# Side-chain swaps in a minibinder for ribosomal protein L27

The target is ribosomal protein L27 from Hexamitinae.

Target sequence: MSIFKSNTVCLILQGRHAGKKCVVVEAHDNLVTVVGIASFPRVIRTNMNQKQAERRSKLATFIKVYHAIHLMPTRYSHKQAFSAAVNSKSLKEANLKKAALATVQTKLQEEYIQGSDSWLFKKLPF

Starting binder sequence: MSLRERLARLVRRIRRYFAKIKKILKEIEKLLKLEEEEDEDYNEESEKKRKKRKKKMEALLEKLEKLKQKFKGEMFDELEELEEELESQ

Co-folded model of the target and the binder:
Amino acid sequence: MSIFKSNTVCLILQGRHAGKKCVVVEAHDNLVTVVGIASFPRVIRTNMNQKQAERRSKLATFIKVYHAIHLMPTRYSHKQAFSAAVNSKSLKEANLKKAALATVQTKLQEEYIQGSDSWLFKKLPF
Amino acid sequence: MSLRERLARLVRRIRRYFAKIKKILKEIEKLLKLEEEEDEDYNEESEKKRKKRKKKMEALLEKLEKLKQKFKGEMFDELEELEEELESQ
Repeated sequence: MSIFKSNTVCLILQGRHAGKKCVVVEAHDNLVTVVGIASFPRVIRTNMNQKQAERRSKLATFIKVYHAIHLMPTRYSHKQAFSAAVNSKSLKEANLKKAALATVQTKLQEEYIQGSDSWLFKKLPF
Repeated sequence: MSLRERLARLVRRIRRYFAKIKKILKEIEKLLKLEEEEDEDYNEESEKKRKKRKKKMEALLEKLEKLKQKFKGEMFDELEELEEELESQ
């Protein structure tokens, strides 16, 4: 279980986000805290108003704790660290969790828009 | 074989690996649930069942790890090859 180093990119094997990718923030024993991408931006149509276009242009992200057996670590890592915003304390309180989720979304969205070549942003064919 | 066919085969293999992994994880989850009940029903008969479940759990974890490594090695190499060919077109 010690193979879950910070910033390792993992595939999620079971649950709501099965088949999706995440980045390890921290691991304690068999529990791994991750930040992941739930969905990528959608196609924008010319008939959409600006508000609709903005919503569809954004990554959907999440923070979750997984048991280690539900993750498959990959050889890829992600350079952006989230340990400052995401920890066990921030996940226990609703306001802190909301702030952490917003920070994660903002940082990942900025990297995505800038054209990061991180494997975390690669759309998988499965 | 065409690039389209190779991608379809890779996707089918990946889906088979996920299915095998999912089945093993369900078996592990069942054993973990029984382990929780074990803490409440301590006796000699449960001790024999506990040892049998522990041995089965170890076997499942080993099988899961082997399957994860095989999936990881095969999936990433082939995916990279296909991506290189797609970029060259």

All structures and binding outcomes here come from computational prediction, and none has been measured.

## 1. L79E

Swapping L79E in the binder's second helix puts the variant far behind the starting design, our first reference, in the prediction. The leucine rests against target P125, whereas the glutamate variant finds no reliable pose. A charged group is probably a poor partner for that nonpolar ring.

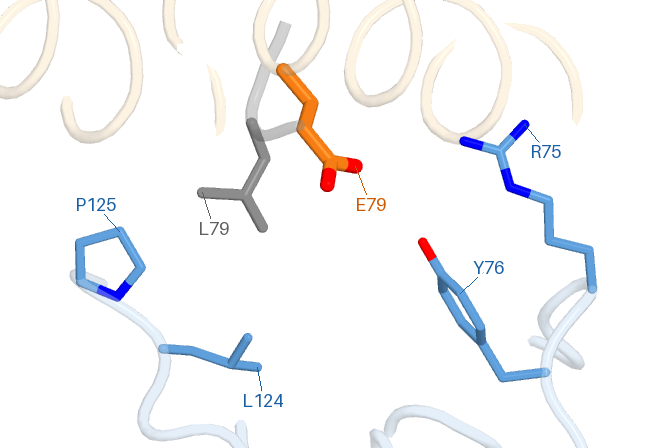
L79E overlaid on the earlier pose near target R75, Y76, L124 and P125, with the old side chain gray, the new one orange and target residues blue. In every panel, a dashed line is a polar contact in that particular model; the text counts only contacts that most of the models share.

## 2. L25N, K68P, M75Q, F76V

Together, L25N, K68P, M75Q and F76V come out far behind, with no dependable predicted pose. In the reference, binder L25 meets target Q14, I69 and H70, and binder K68 hydrogen-bonds to the backbone of target I69 and L71. Binder M75 touches target F126, while binder F76 covers target M72, T74 and W119. Lost nonpolar surface and a helix-disrupting proline could both contribute.

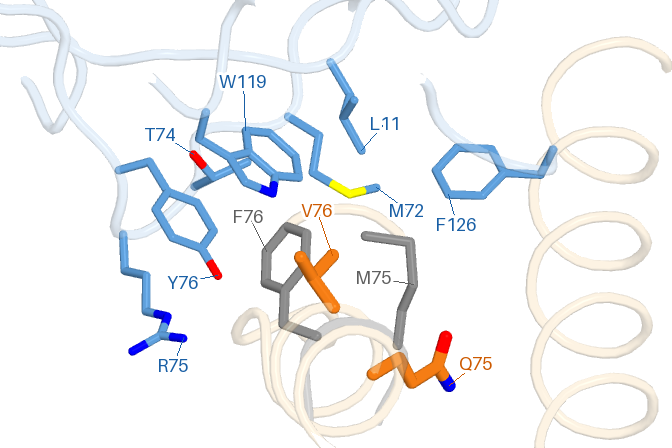
F76V and M75Q beside target M72, T74, W119 and F126.

## 3. F71M

F71M, in the second helix, comes out ahead in the prediction and becomes the reference. Both side chains lie against target M72, but elsewhere binder R15 gains a hydrogen bond to the backbone of target P125, and binder F76 reaches target F126. Flexible methionine may let the helices settle more closely than the rigid ring allows.

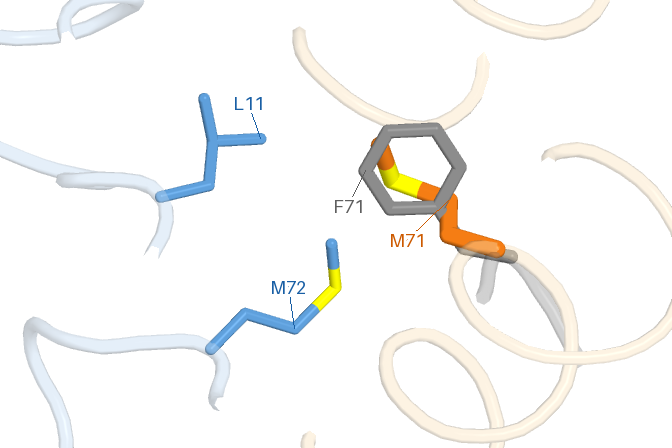
F71M with target L11 and M72.

## 4. L79E

On the new reference, L79E lands far behind in the prediction. Leucine here contacts target P125 and F126, while glutamate only grazes target K122. Binder M75 gains contacts, but binder F76 loses target F126. The nearby positive charge apparently cannot make up for the lost nonpolar packing.

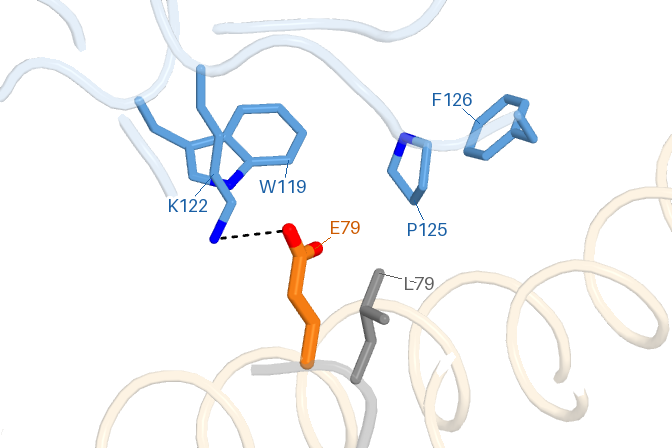
L79E among target W119, K122, P125 and F126.

## 5. L7R, F76M, D77N, E83D

The prediction places L7R, F76M, D77N and E83D ahead, and all four carry forward. In the first helix, R7 reaches target P125, where leucine had no steady contact. In the second, M76 keeps target W119, trades M72 and F126 for T74, R75 and Y76, and hydrogen-bonds to R75 through its backbone.

Binder N77 replaces a salt bridge to target R75 with a hydrogen bond, and the shorter D83 gives up the bridge to target K122. The gain thus comes despite two lost salt bridges, though no single swap can be credited.

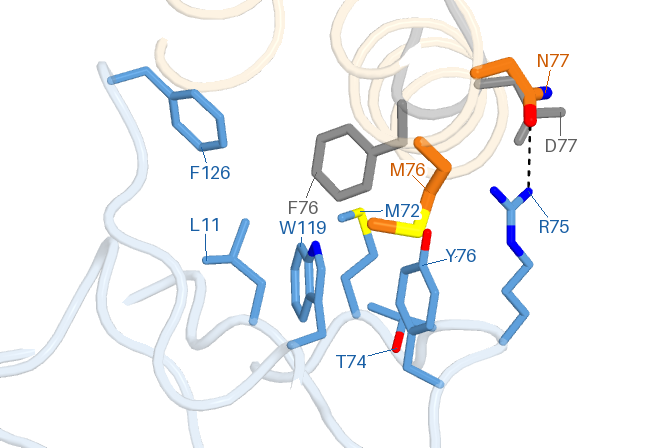
F76M and D77N near target M72, T74, R75, Y76 and W119.

## 6. F18Y

With F18Y in the first helix, the variant falls behind in the prediction. Phenylalanine sits against target L13, A18 and G19. Tyrosine keeps L13 and G19 and adds hydrogen bonds to the backbone of target I12 and G19. Those bonds may not repay the cost of stripping water from the hydroxyl.

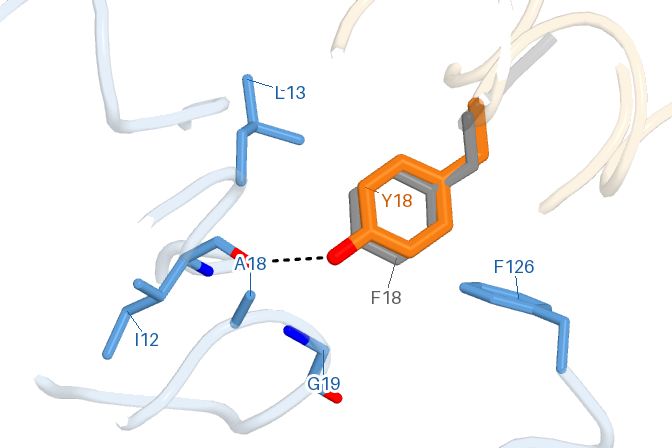
F18Y beside target I12, L13, A18 and G19.

## 7. R15E

Reversing a first-helix charge with R15E leaves the variant far behind in the prediction. Arginine hydrogen-bonds to the backbone of target P125 and lies against F126. Glutamate holds neither, the pose shifts, and binder M76 loses target W119. A shorter, negative side chain cannot donate that bond and may be repelled by the target's nearby C-terminus.

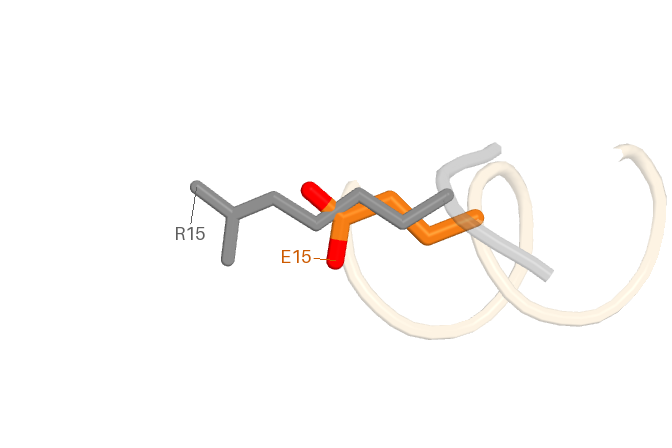
R15E with the old binder overlaid on the new pose and no target residue close enough to draw.

## 8. I21M

I21M moves ahead in the prediction, giving a new reference. Either residue at this first-helix position touches target L13, so the differences lie elsewhere. Binder V11 gains target F126, binder F18 gains target L11, and binder E65 reaches target M1, while a few other contacts disappear. Unbranched methionine may allow a better fit, but the contacts do not settle why.

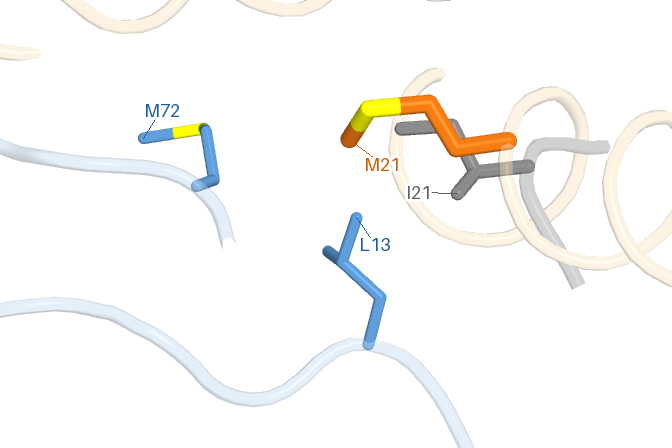
I21M with target L13 and M72.

## 9. V11R, R15K, K68R, K72R

Combining V11R, R15K, K68R and K72R drops the variant far behind, without a trustworthy predicted pose. Binder V11 and R15 normally hold target P125 and F126. Binder K68 bonds to the backbone of target A68, I69 and L71, and binder K72 touches target T74. Three swaps preserve charge but alter shape, and V11R puts a charge against nonpolar residues. Any could be responsible.

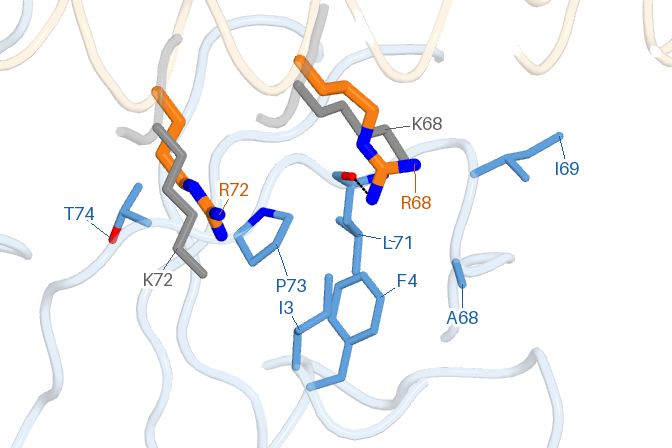
K68R and K72R near target A68, I69, L71 and T74.

## 10. F18Y, L25N, E29D, E80K

The set F18Y, L25N, E29D and E80K finishes far behind in the prediction. Binder Y18 again bonds to the target backbone, N25 bonds to target I69 and H70, and D29 to target Q14 and H70. Meanwhile, K80 loses glutamate's salt bridge to target R75 and hydrogen bond to Y76. The added hydrogen bonds apparently fail to offset some mix of lost nonpolar surface and like charges placed together.

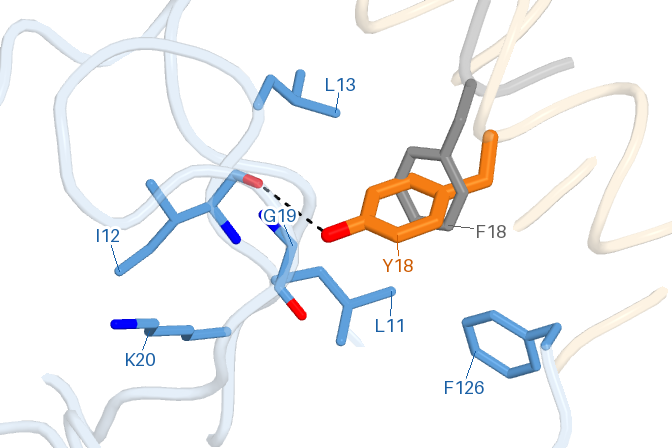
F18Y among target L11, I12, L13, G19 and F126.

## 11. E78Q

E78Q, in the second helix, comes out behind in the prediction. Neither residue steadily touches the target, yet binder E65 loses target M1 and S2, and binder K68 loses its bond to target A68. Direct contacts do not explain this result.

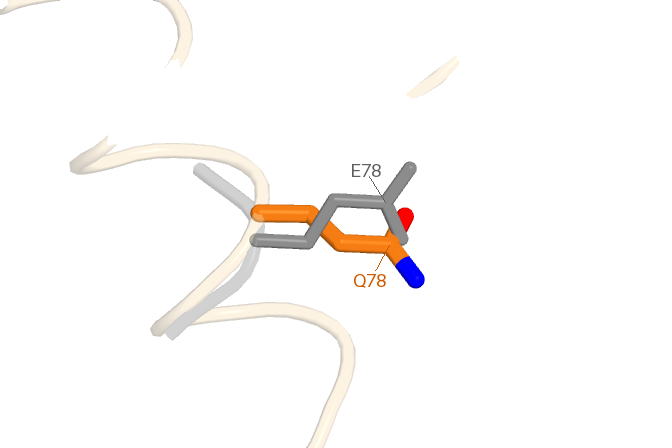
E78Q, with no target residue close enough to draw.

## 12. L25F, E29N, K68I, M76A

A variant carrying L25F, E29N, K68I and M76A trails far behind, and its predicted placement is uncertain. Isoleucine cannot make binder K68's side-chain hydrogen bonds, and alanine is too short to cover target T74, Y76 and W119 as methionine does. Phenylalanine may also crowd target L13, Q14 and I69, while binder E29 has little contact to lose. These effects cannot be separated.

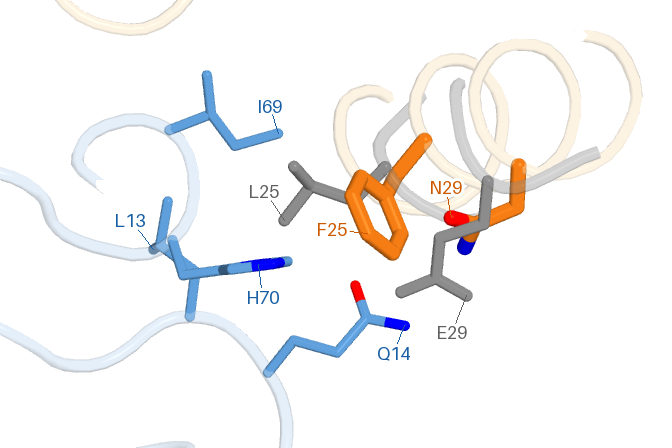
L25F and E29N overlaid on the earlier pose near target L13, Q14, I69 and H70.

## 13. L79Y

The prediction puts L79Y behind. Tyrosine touches target P125 as well as F126, and binder E80 gains contacts. However, binder R7 loses target P125, binder V11 loses target F126, and binder E65 loses target M1. The larger polar ring may gain its place at the expense of other contacts.

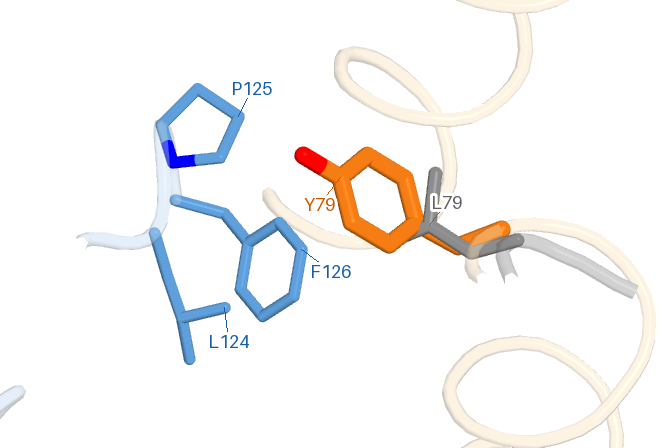
L79Y beside target L124, P125 and F126.

## 14. K22Q

K22Q, in the first helix, also comes out behind in the prediction. Lysine only brushes target L13 and Q14, whereas glutamine hydrogen-bonds to the L13 backbone. Target F126 gains binder M71 but loses binder V11. These changes offer no clear explanation.

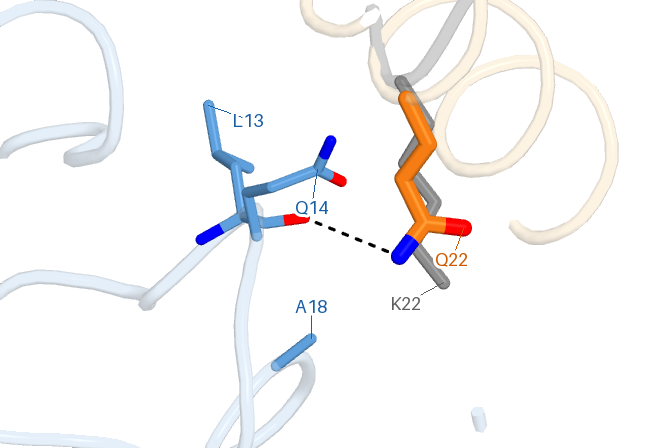
K22Q near target L13, Q14 and A18.

## 15. E29Y

After E29Y, the variant sits far behind and has no convincing predicted pose. This first-helix glutamate only skims target Q14 and H70, so lost contacts explain little. The bulky ring may not fit, or the charge may matter indirectly.

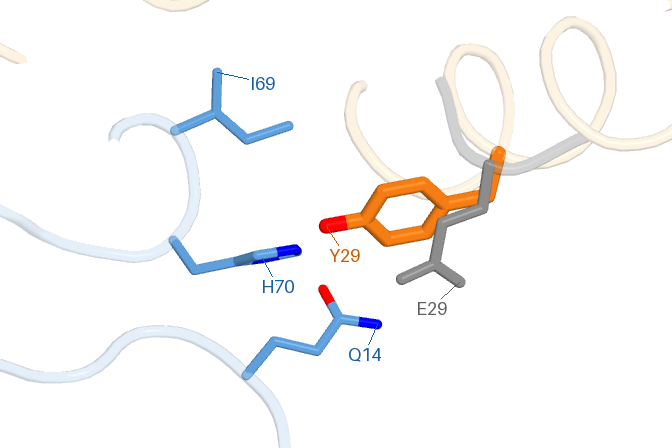
E29Y overlaid on the earlier pose near target Q14, I69 and H70.

## 16. N77T

N77T comes out about level in the prediction, and the reference keeps asparagine. Threonine preserves the hydrogen bond to target R75, though not the packing against it. Binder D83 gains a salt bridge to target K122, while binder M76 loses target Y76. Either small polar residue seems adequate here.

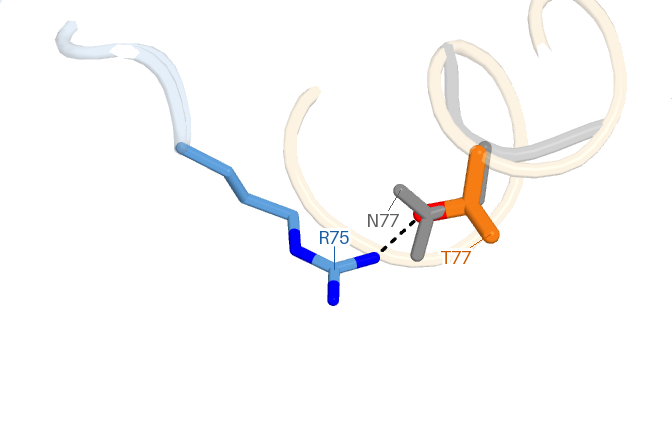
N77T with target R75.

## 17. R7L, R15H, L61N, L64F

Taken together, R7L, R15H, L61N and L64F fall far behind, yielding no reliable predicted pose. Both arginines that contact target P125 are removed, and histidine may be too short to replace R15's hydrogen bond. Binder L61 and L64, in the second helix, only graze target I69, but their swaps could disturb the binder's own packing.

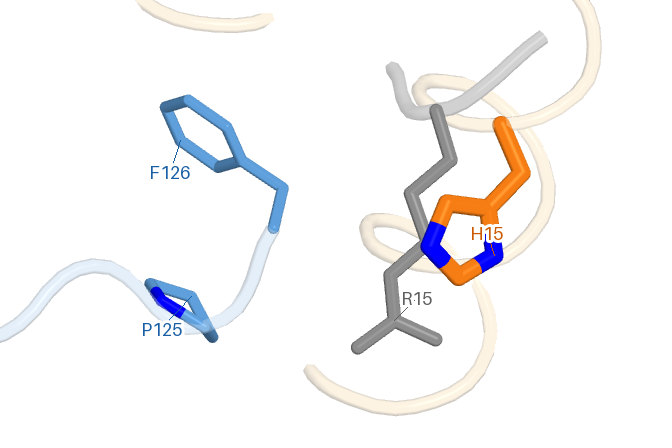
R15H overlaid on the earlier pose near target P125 and F126.

## 18. R7F, K22I, L61Y, E80L

In the prediction, R7F, K22I, L61Y and E80L end up far behind, with the pose unresolved. Leucine cannot reproduce binder E80's bonds to target R75 and Y76. The other swaps alter binder R7's contact with target P125 and two peripheral positions, so E80L is only one possible cause.

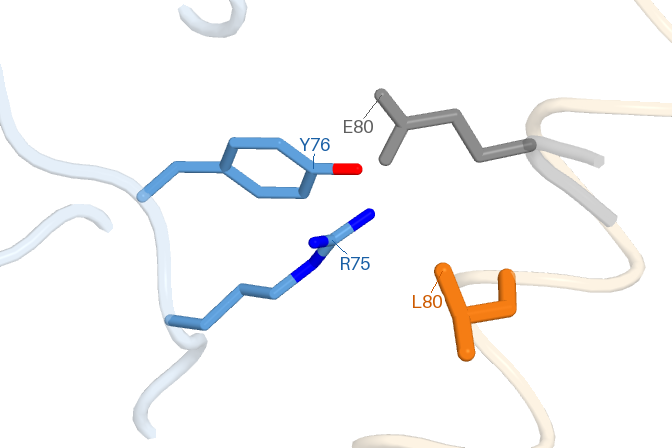
E80L beside target R75 and Y76.

## 19. R7Y, E29S, N77D, E80Q

R7Y, E29S, N77D and E80Q come out behind in the prediction. Binder Y7 still touches target P125, while S29 makes no steady contact. The salt bridge to target R75 moves from binder position 80 to D77, and Q80 keeps the bond to target Y76. Binder L79 loses target F126, which may contribute to the setback.

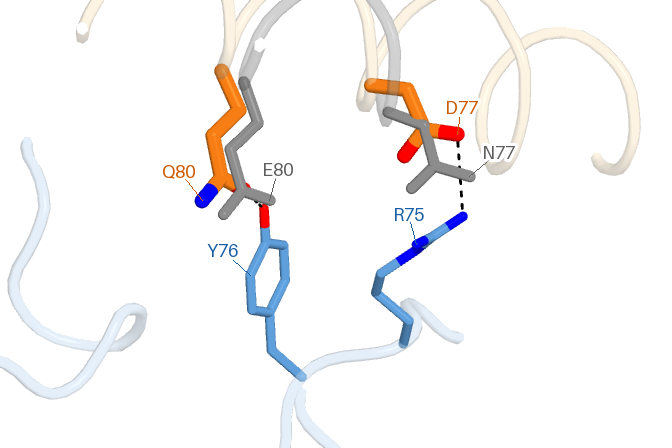
E80Q and N77D with target R75 and Y76.

## What the predictions favor

The best design is variant 8, which carries L7R, I21M, F71M, F76M, D77N and E83D. It comes out far ahead of the start, with a confidently predicted interface.

Final binder sequence: MSLRERRARLVRRIRRYFAKMKKILKEIEKLLKLEEEEDEDYNEESEKKRKKRKKKMEALLEKLEKLKQKMKGEMMNELEELDEELESQ

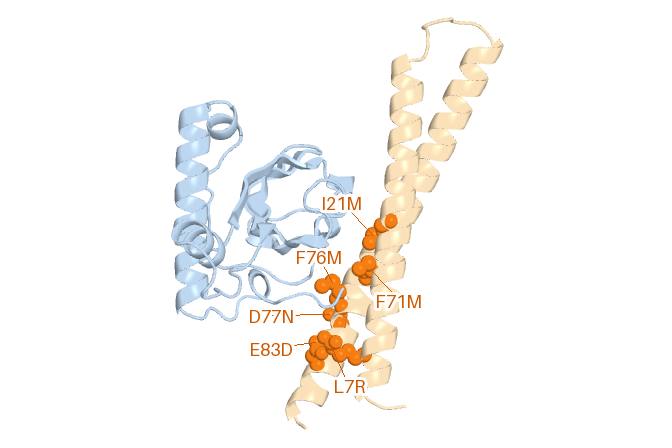
The final complex, with the target pale blue, the binder pale orange and side chains that differ from the start as orange spheres.

The predictions favor nonpolar cover for target P125 and F126 from binder V11, I14 and L79, with R15 donating a backbone hydrogen bond and R7 alongside. Binder F18, M21 and L25 cover the patch around target L13. Methionine is preferred to the starting residues at binder positions 21 and 71, and M76, against target T74, Y76 and W119, arrived in a favorable group.

Among polar contacts, the favored design has binder K68 bonding to the backbone of target A68, I69 and L71, and binder E80 pairing with target R75 and Y76, although neither position was changed alone. Binder E65 meets target M1 and S2, and position 77 accepts asparagine or threonine.

The predictions argue against glutamate at binder positions 15 and 79, tyrosine at 18, 29 and 79, and glutamine at 22 and 78. On this target, an extra hydrogen bond or salt bridge does not by itself improve predicted binding.